Side-chain edits to a minibinder against an archaeal AsnC/Lrp protein

The target was an AsnC/Lrp ligand binding domain-containing transcription regulator from unclassified Theionarchaea, or possibly one domain of it: MNYYFMLYAYILLTVRIGMLKQVLDQVKSMEEVVTAEAITGPYDMIVYVAVDGLTQLTDTLLHKIGKVDGITETLTLVAVEL

The starting design was an 83-residue minibinder: DNVENLSEKELEKKIEELLDKLLKEFDSKHIKALAERIRDGMRKGISKKQYIKLYYLLAEMLELFKDHPGITPEQFRFIVKFQ

In silico complex, binder last:
């Protein structure tokens, strides 16, 4: 059944000192990433992703974002319009 | 399996069951806030399409947190907008 929804999420990241450029370049290369920007505050980077449901979002988090050296913490905010 | 054939009343019951499971399994203020938001939306009236979307969203979310302990309600939050 085609209850596949486009989901959009903001992924807020913290990054190890000195690795911001490397992480930003790696994250920007990912197909799921619409935009990625360095920011100030409690997080170092905000990443906006578009995915075809929670399974793809999970795969992106675990198997792409989670494999980038230098990312220390993440907070994912899933935007759901019903 | 085929929730498209269910009535809105039946869908609401299944959504409430999924919310109850999430609230029981995860002691999280973020899950509690989500449940309140969804229940408020259902009280105000939502379409059958919205019931179906909620069902699949909550079913996938329950599966996500159960199957992936490294993904927690504290690190993974939902912001839901009705229409």
């Amino acid at each position: 059944m085609n209850y596949y929804f486009m989901l959009y999420a903001y992924i807020l990241l913290t990054v190890r000192i000195g690795m911001l450029k490397q992480v930003l370049d790696q994250v920007k290369s990912m197909e799921e990433v619409v935009t990625a920007e360095a920011i100030t505050g409690p997080y170092d980077m905000i990443v906006y992703v578009a995915v075809d449901g929670l399974t793809q979002l999970t795969d992106t988090l675990l198997h792409k974002i989670g494999k980038v050296d230098g990312i220390t913490e993440t907070l994912t905010l899933v935007a759901v319009e019903l | 399996d085929n929730v498209e054939n269910l009535s809105e009343k039946e869908l609401e019951k299944k959504i409430e069951e999924l919310l109850d499971k999430l609230l029981k399994e995860f002691d999280s203020k973020h899950i509690k806030a989500l449940a309140e938001r969804i229940r408020d939306g259902m009280r105000k009236g939502i379409s059958k399409k919205q019931y179906i979307k909620l069902y699949y969203l909550l079913a996938e979310m329950l599966e996500l947190f159960k199957d992936h302990p490294g993904i927690t309600p504290e690190q993974f939050r939902f912001i839901v907008k009705f229409q």

The site comprised a target strand from T74 to L82, a helical patch including target L54, T58 and L62, and target loop residues Y3 and F5. The binder met it with its third helix, the following loop and a strand. Below, target residues are always marked as such, and all others belong to the binder.

Structures and outcomes alike were computed, not measured. Each variant was built on and compared with the current lead, initially the starting design.

The first edit, K53→E, reversed the charge of a helix residue that lay against target F5. It was predicted to be damaging. Glutamate still reached F5 of the target, so the cost may have been electrostatic, perhaps repulsion from target E81.

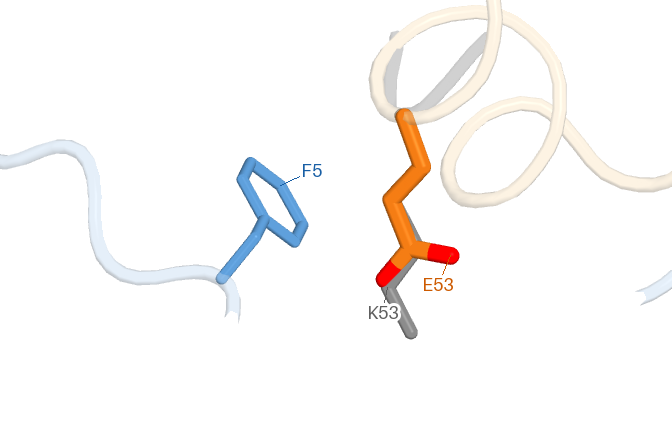
K53→E beside target F5, with the old side chain gray, the new one orange and the target's residues blue. Here and below, any dashes link polar atoms that lie close in one sampled model; the description keeps to bonds found in a majority of the models.

E74→M changed a loop residue with no lasting target contact. The prediction was that it would be tolerated. Methionine also stayed clear of the target, which probably explained the indifference.

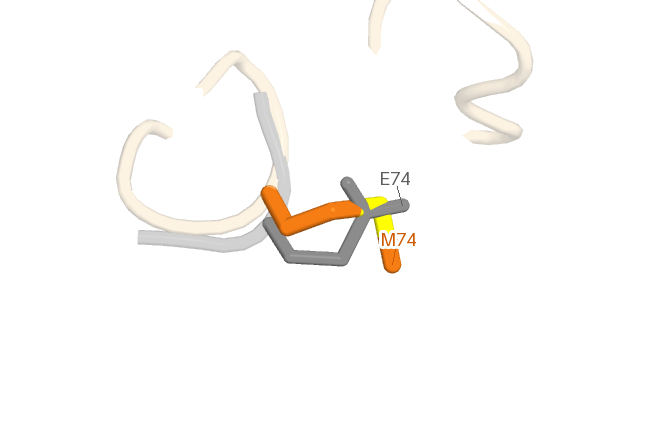
E74→M, with no target residue close enough to draw.

I79→F replaced a strand residue that touched target L77 and hydrogen-bonded, backbone to backbone, with target V78 and V80. This edit was predicted to be damaging. The contacts persisted and offered no explanation, though a beta-branched side chain may have suited the strand better than a ring.

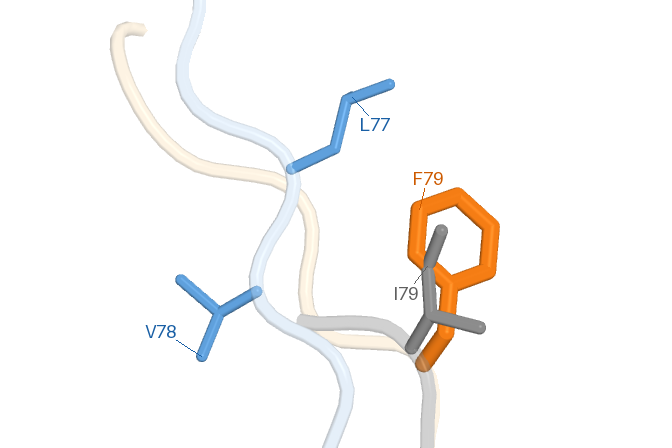
I79→F with target L77 and V78.

I71→T, R77→M and K81→E came together. Loop residue I71 had touched target T58, R77 had lain across target L75 and L77, and both R77 and K81 had paired with the target's backbone. The combination was damaging in the prediction. Pairing survived and Q83 gained packing against target L82, but position 77 lost target L75 and I79 lost target L77. Thinner packing or a new acid near target E81 could have been responsible.

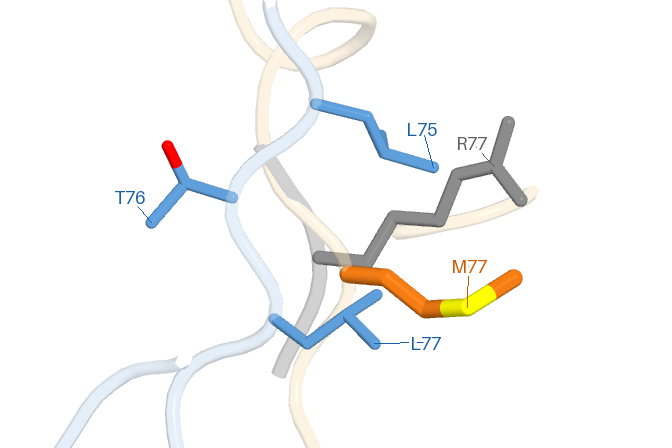
R77→M with target L75, T76 and L77.

L54→K altered a helix residue that rested against target L82. It was predicted to be severely damaging, and the binder could no longer be placed reliably. A charge was probably a poor substitute in a hydrophobic contact between leucines.

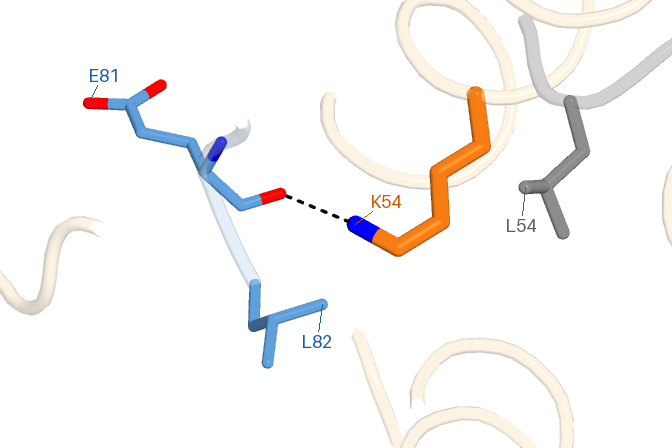
L54→K with target E81 and L82.

R77→T, I79→W and Q83→M changed residues paired with the target strand, where R77 also touched target L75 and L77, and I79 touched target L77. Severe damage was predicted. The backbone bonds held and M83 packed against target L82, but T77 lost target L75 and W79 lost target L77. Pairing alone was apparently not enough, although no single edit could be blamed.

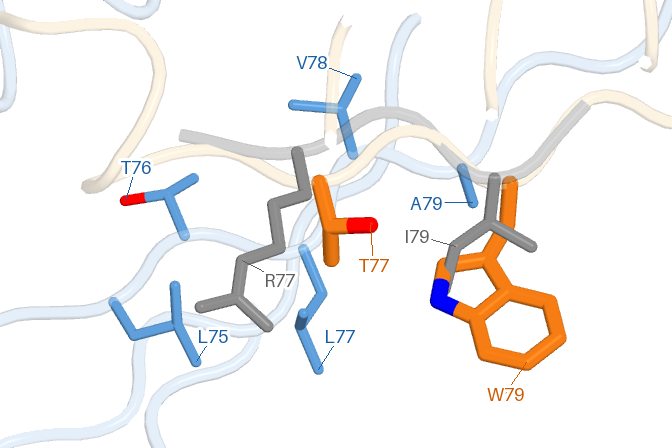
I79→W and R77→T with target L75 through A79.

L64→M changed a helix residue that only grazed target T58. It was predicted to be strongly advantageous, and this variant became the current lead. M64 lightly touched target L54 and T58, while Q83 gained a hydrogen bond to target E81 and packing against target L82, and I79 lost target L77. Flexible methionine may have let the interface settle differently, since its own faint contacts hardly explained so large a gain.

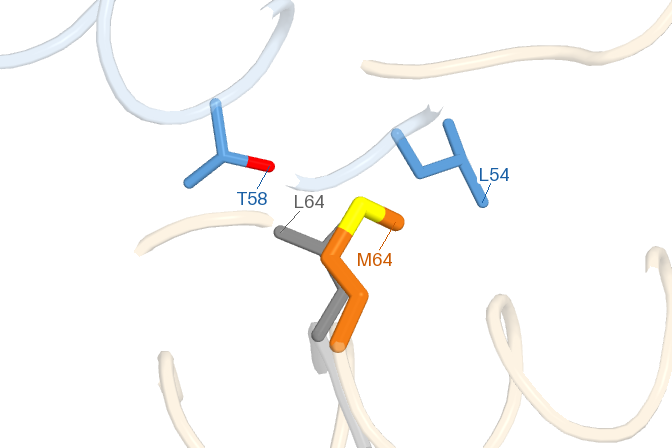
L64→M with target L54 and T58.

With M64 carried forward, E60→K reversed a helix charge that sat against target L54. The predicted effect was severely damaging. K60 kept that contact, but F76 lost target L54 and L57, and R77 lost target L75. Target L54 lay at the start of a helix, where partial positive charge may have disfavored lysine.

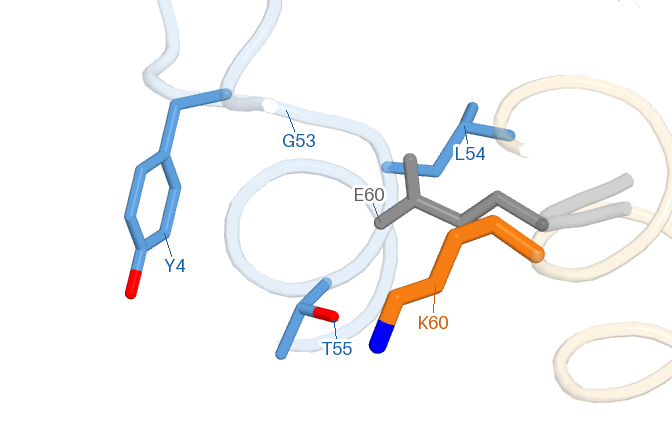
E60→K with target Y4, G53, L54 and T55.

Q75→V, R77→L and F82→V replaced, respectively, a backbone partner of target T76, a residue covering target L75 and L77, and a ring against target L82. Together they were predicted to be severely damaging. L77 preserved arginine's contacts, but V75 lost its backbone bond and V82 scarcely reached target L82. Contacts also shifted elsewhere, including a new salt bridge from K53 to target E81. Loosening at both ends of the strand was a plausible cause.

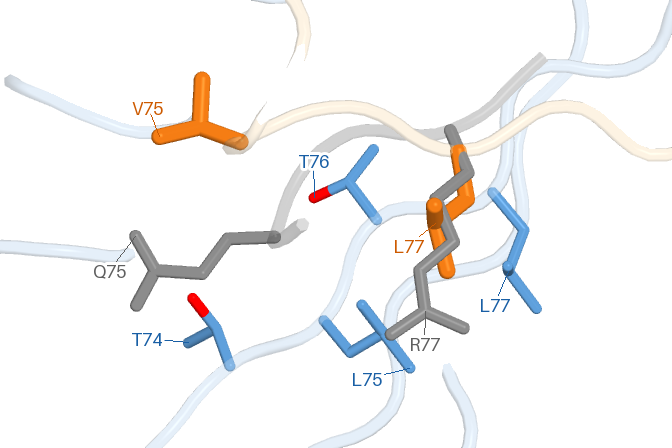
R77→L and Q75→V with target T74 through L77.

Another variant combined M61→Q, Q75→S and V80→R. M61 had brushed target L54, Q75 had paired with target T76, and V80 had touched target L82. Heavy damage was predicted. Those contacts remained, yet Q50 and K53 lost hold of target L82, whose backbone now bonded to R37. Arginine may have disturbed the packing around that leucine, though its effect was not isolated.

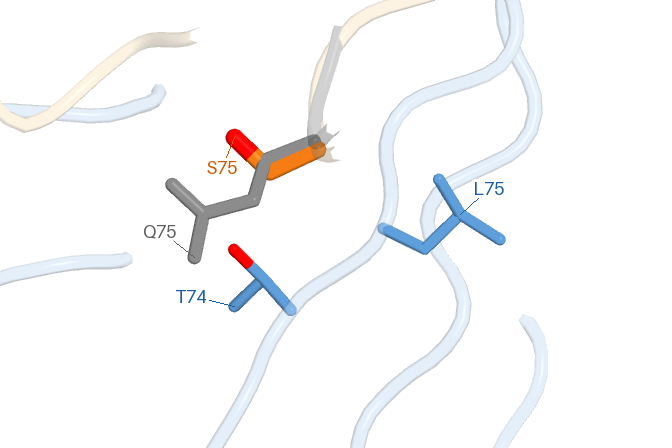
Q75→S with target T74 and L75.

M61→A, K66→R and F76→V followed. M61 had skimmed target L54, K66 had no stable contact, and F76 had reached target L54, L57, L61, T76 and V78. The set was predicted to be advantageous, and all three edits joined M64 in the current lead. A61 still skimmed target L54, R66 stayed free, and V76 touched only target T76. The contacts did not explain the gain, but smaller side chains may have eased crowding, and valine generally favors strands.

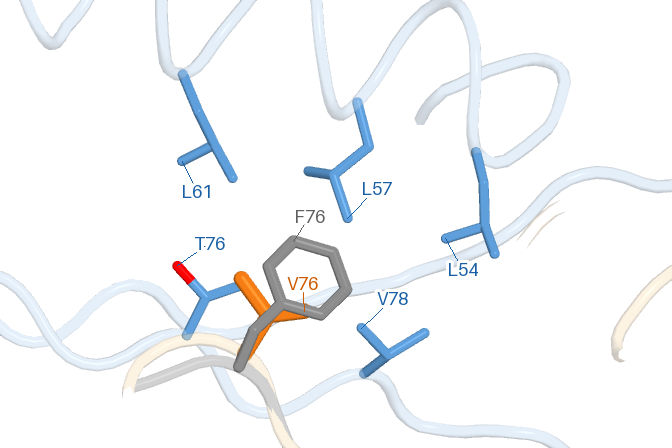
F76→V with target L54, L57, L61, T76 and V78.

K53→V, Q75→N and F78→K were tried on this lead. K53 had touched target F5 and L82, Q75 had paired with target T76, and F78 had bridged target L54 and V78. The variant was predicted to be severely damaging. The binder shifted, V53 lost target F5, and K78 made only glancing contacts, while N75 stayed paired. Putting a charge between hydrophobic target residues was a likely contributor.

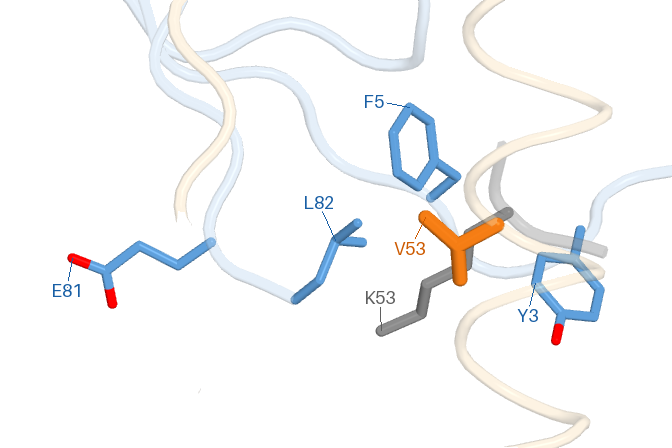
K53→V with target Y3, F5, E81 and L82.

K53→N, M64→S and Q83→Y altered the contact with target F5 and L82, a light touch on target T58, and a hydrogen bond to target E81, respectively. They were predicted to be damaging. N53 lost target F5, S64 hydrogen-bonded to target T58, and Y83 leaned on target E81 without bonding to it. Giving up the previously favorable methionine may have outweighed serine's new bond.

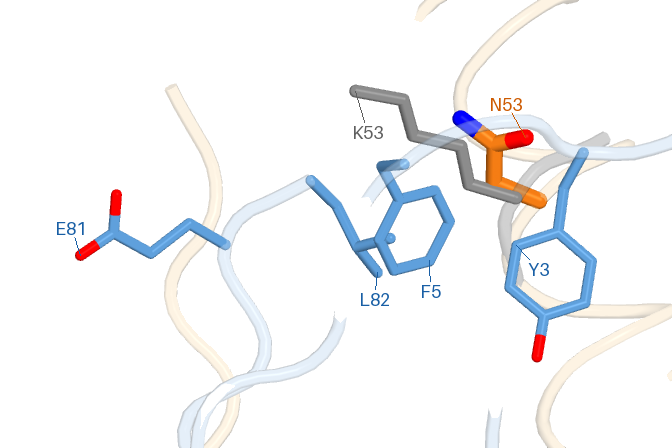
K53→N with target Y3, F5, E81 and L82.

A59→F enlarged a helix residue that had no persistent target contact. It was predicted to be tolerated, and the lead stayed unchanged. The ring found no steady partner either, so its bulk presumably added nothing.

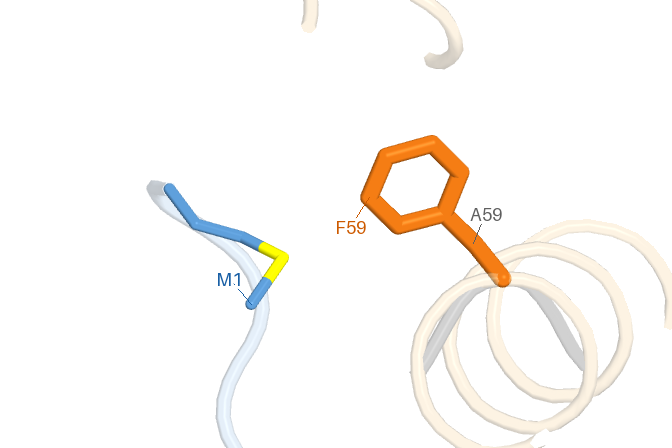
A59→F with target M1.

K53→Q, Y56→D and H68→N came next. K53 had touched target F5 and L82, Y56 target Y3, and H68 target T58 and L62. Predicted to be tolerated, the set was not carried forward. These positions retained only target L82 and L62, and V80 lost target L82. The contacts with target Y3 and F5 thus seemed dispensable, as did the positive charge at position 53.

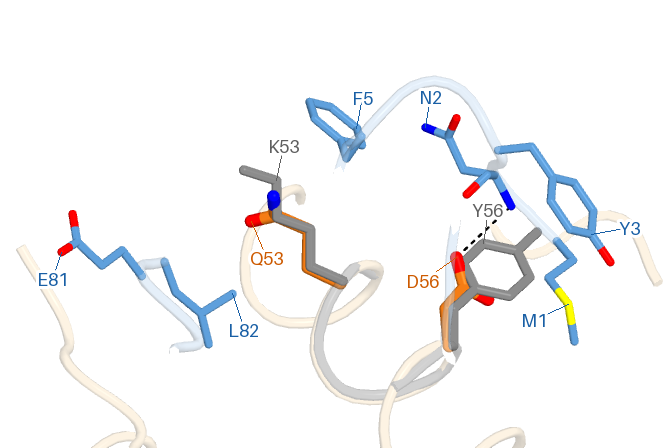
K53→Q and Y56→D with target M1, N2, Y3, F5, E81 and L82.

E60→A shortened a side chain that touched target L54 and hydrogen-bonded to its backbone. The edit was tolerated in the prediction but not kept. Alanine preserved the packing without the bond, suggesting that the earlier E60→K penalty came more from adding lysine than from removing glutamate.

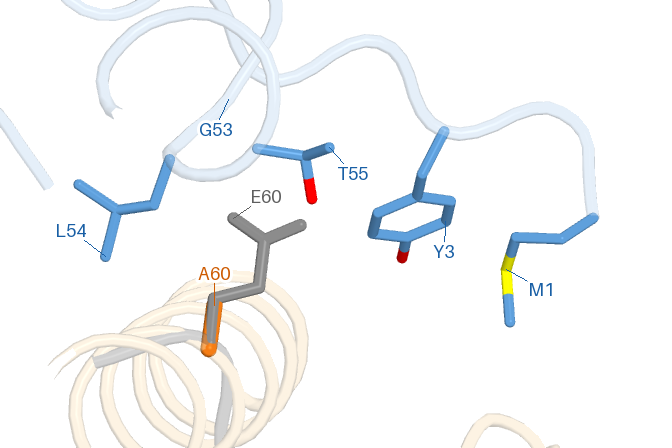
E60→A with target M1, Y3, G53, L54 and T55.

Q75→H changed the loop residue paired with target T76. It was predicted to be neutral, leaving the lead in place. Histidine kept the pairing, and V80 gained contact with target V80. The side chain probably mattered little because the bond belonged to the backbone.

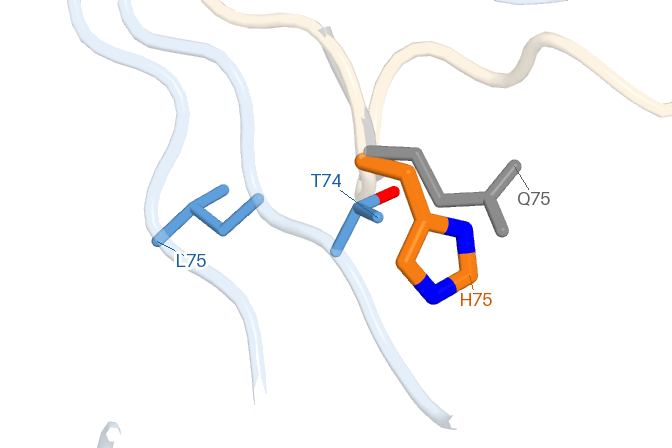
Q75→H with target T74 and L75.

Q50→M, F78→V and K81→I were made together. Q50 had touched target L82 and bonded to its backbone, F78 had spanned target L54 and V78, and K81 had paired with target V80 and L82. The result was predicted to be damaging. M50 lost the hydrogen bond and V78 fell short of target L54. New packing, including I81 against target E81, apparently did not compensate.

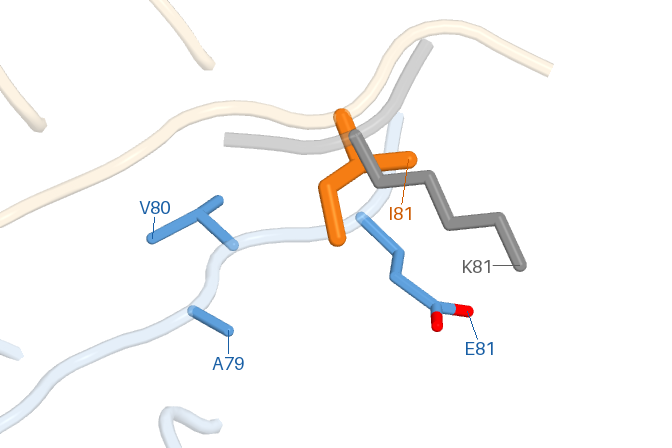
K81→I with target A79, V80 and E81.

The best design carried M61→A, L64→M, K66→R and F76→V. It was predicted to bind far better than the start, with a confidently modelled interface: DNVENLSEKELEKKIEELLDKLLKEFDSKHIKALAERIRDGMRKGISKKQYIKLYYLLAEALEMFRDHPGITPEQVRFIVKFQ

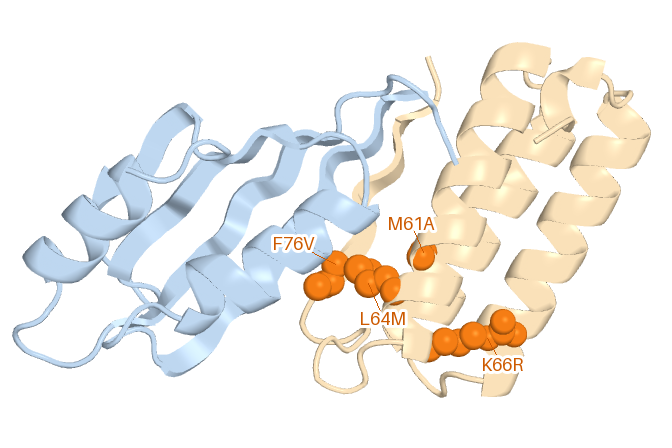
The final complex, with the target pale blue, the binder pale orange and side chains that differ from the start as orange spheres.

The predictions favored a binder whose positions 75, 77, 79, 81 and 83 paired with the backbone of the target strand. Along it, they preferred isoleucine to an aromatic ring at 79 and, less certainly, a side chain at 77 that reached target L75 and L77. Target L82 was best surrounded by hydrophobic L54, V80 and F82, with Q50 bonding to its backbone, while aromatic F78 linked the target's strand and helix. Of these last five residues, only L54 was tested alone.

Toward the target helix, the predictions favored methionine at 64 and, as part of a combined change, smaller residues at 61 and 76. Positions 59, 74 and 75 accepted the single edits tried, and 60 accepted alanine. The main things to avoid were lysine at 54 or 60, glutamate at 53, bulky rings at 79 and, probably, positive charges at the hydrophobic strand positions 78 and 80.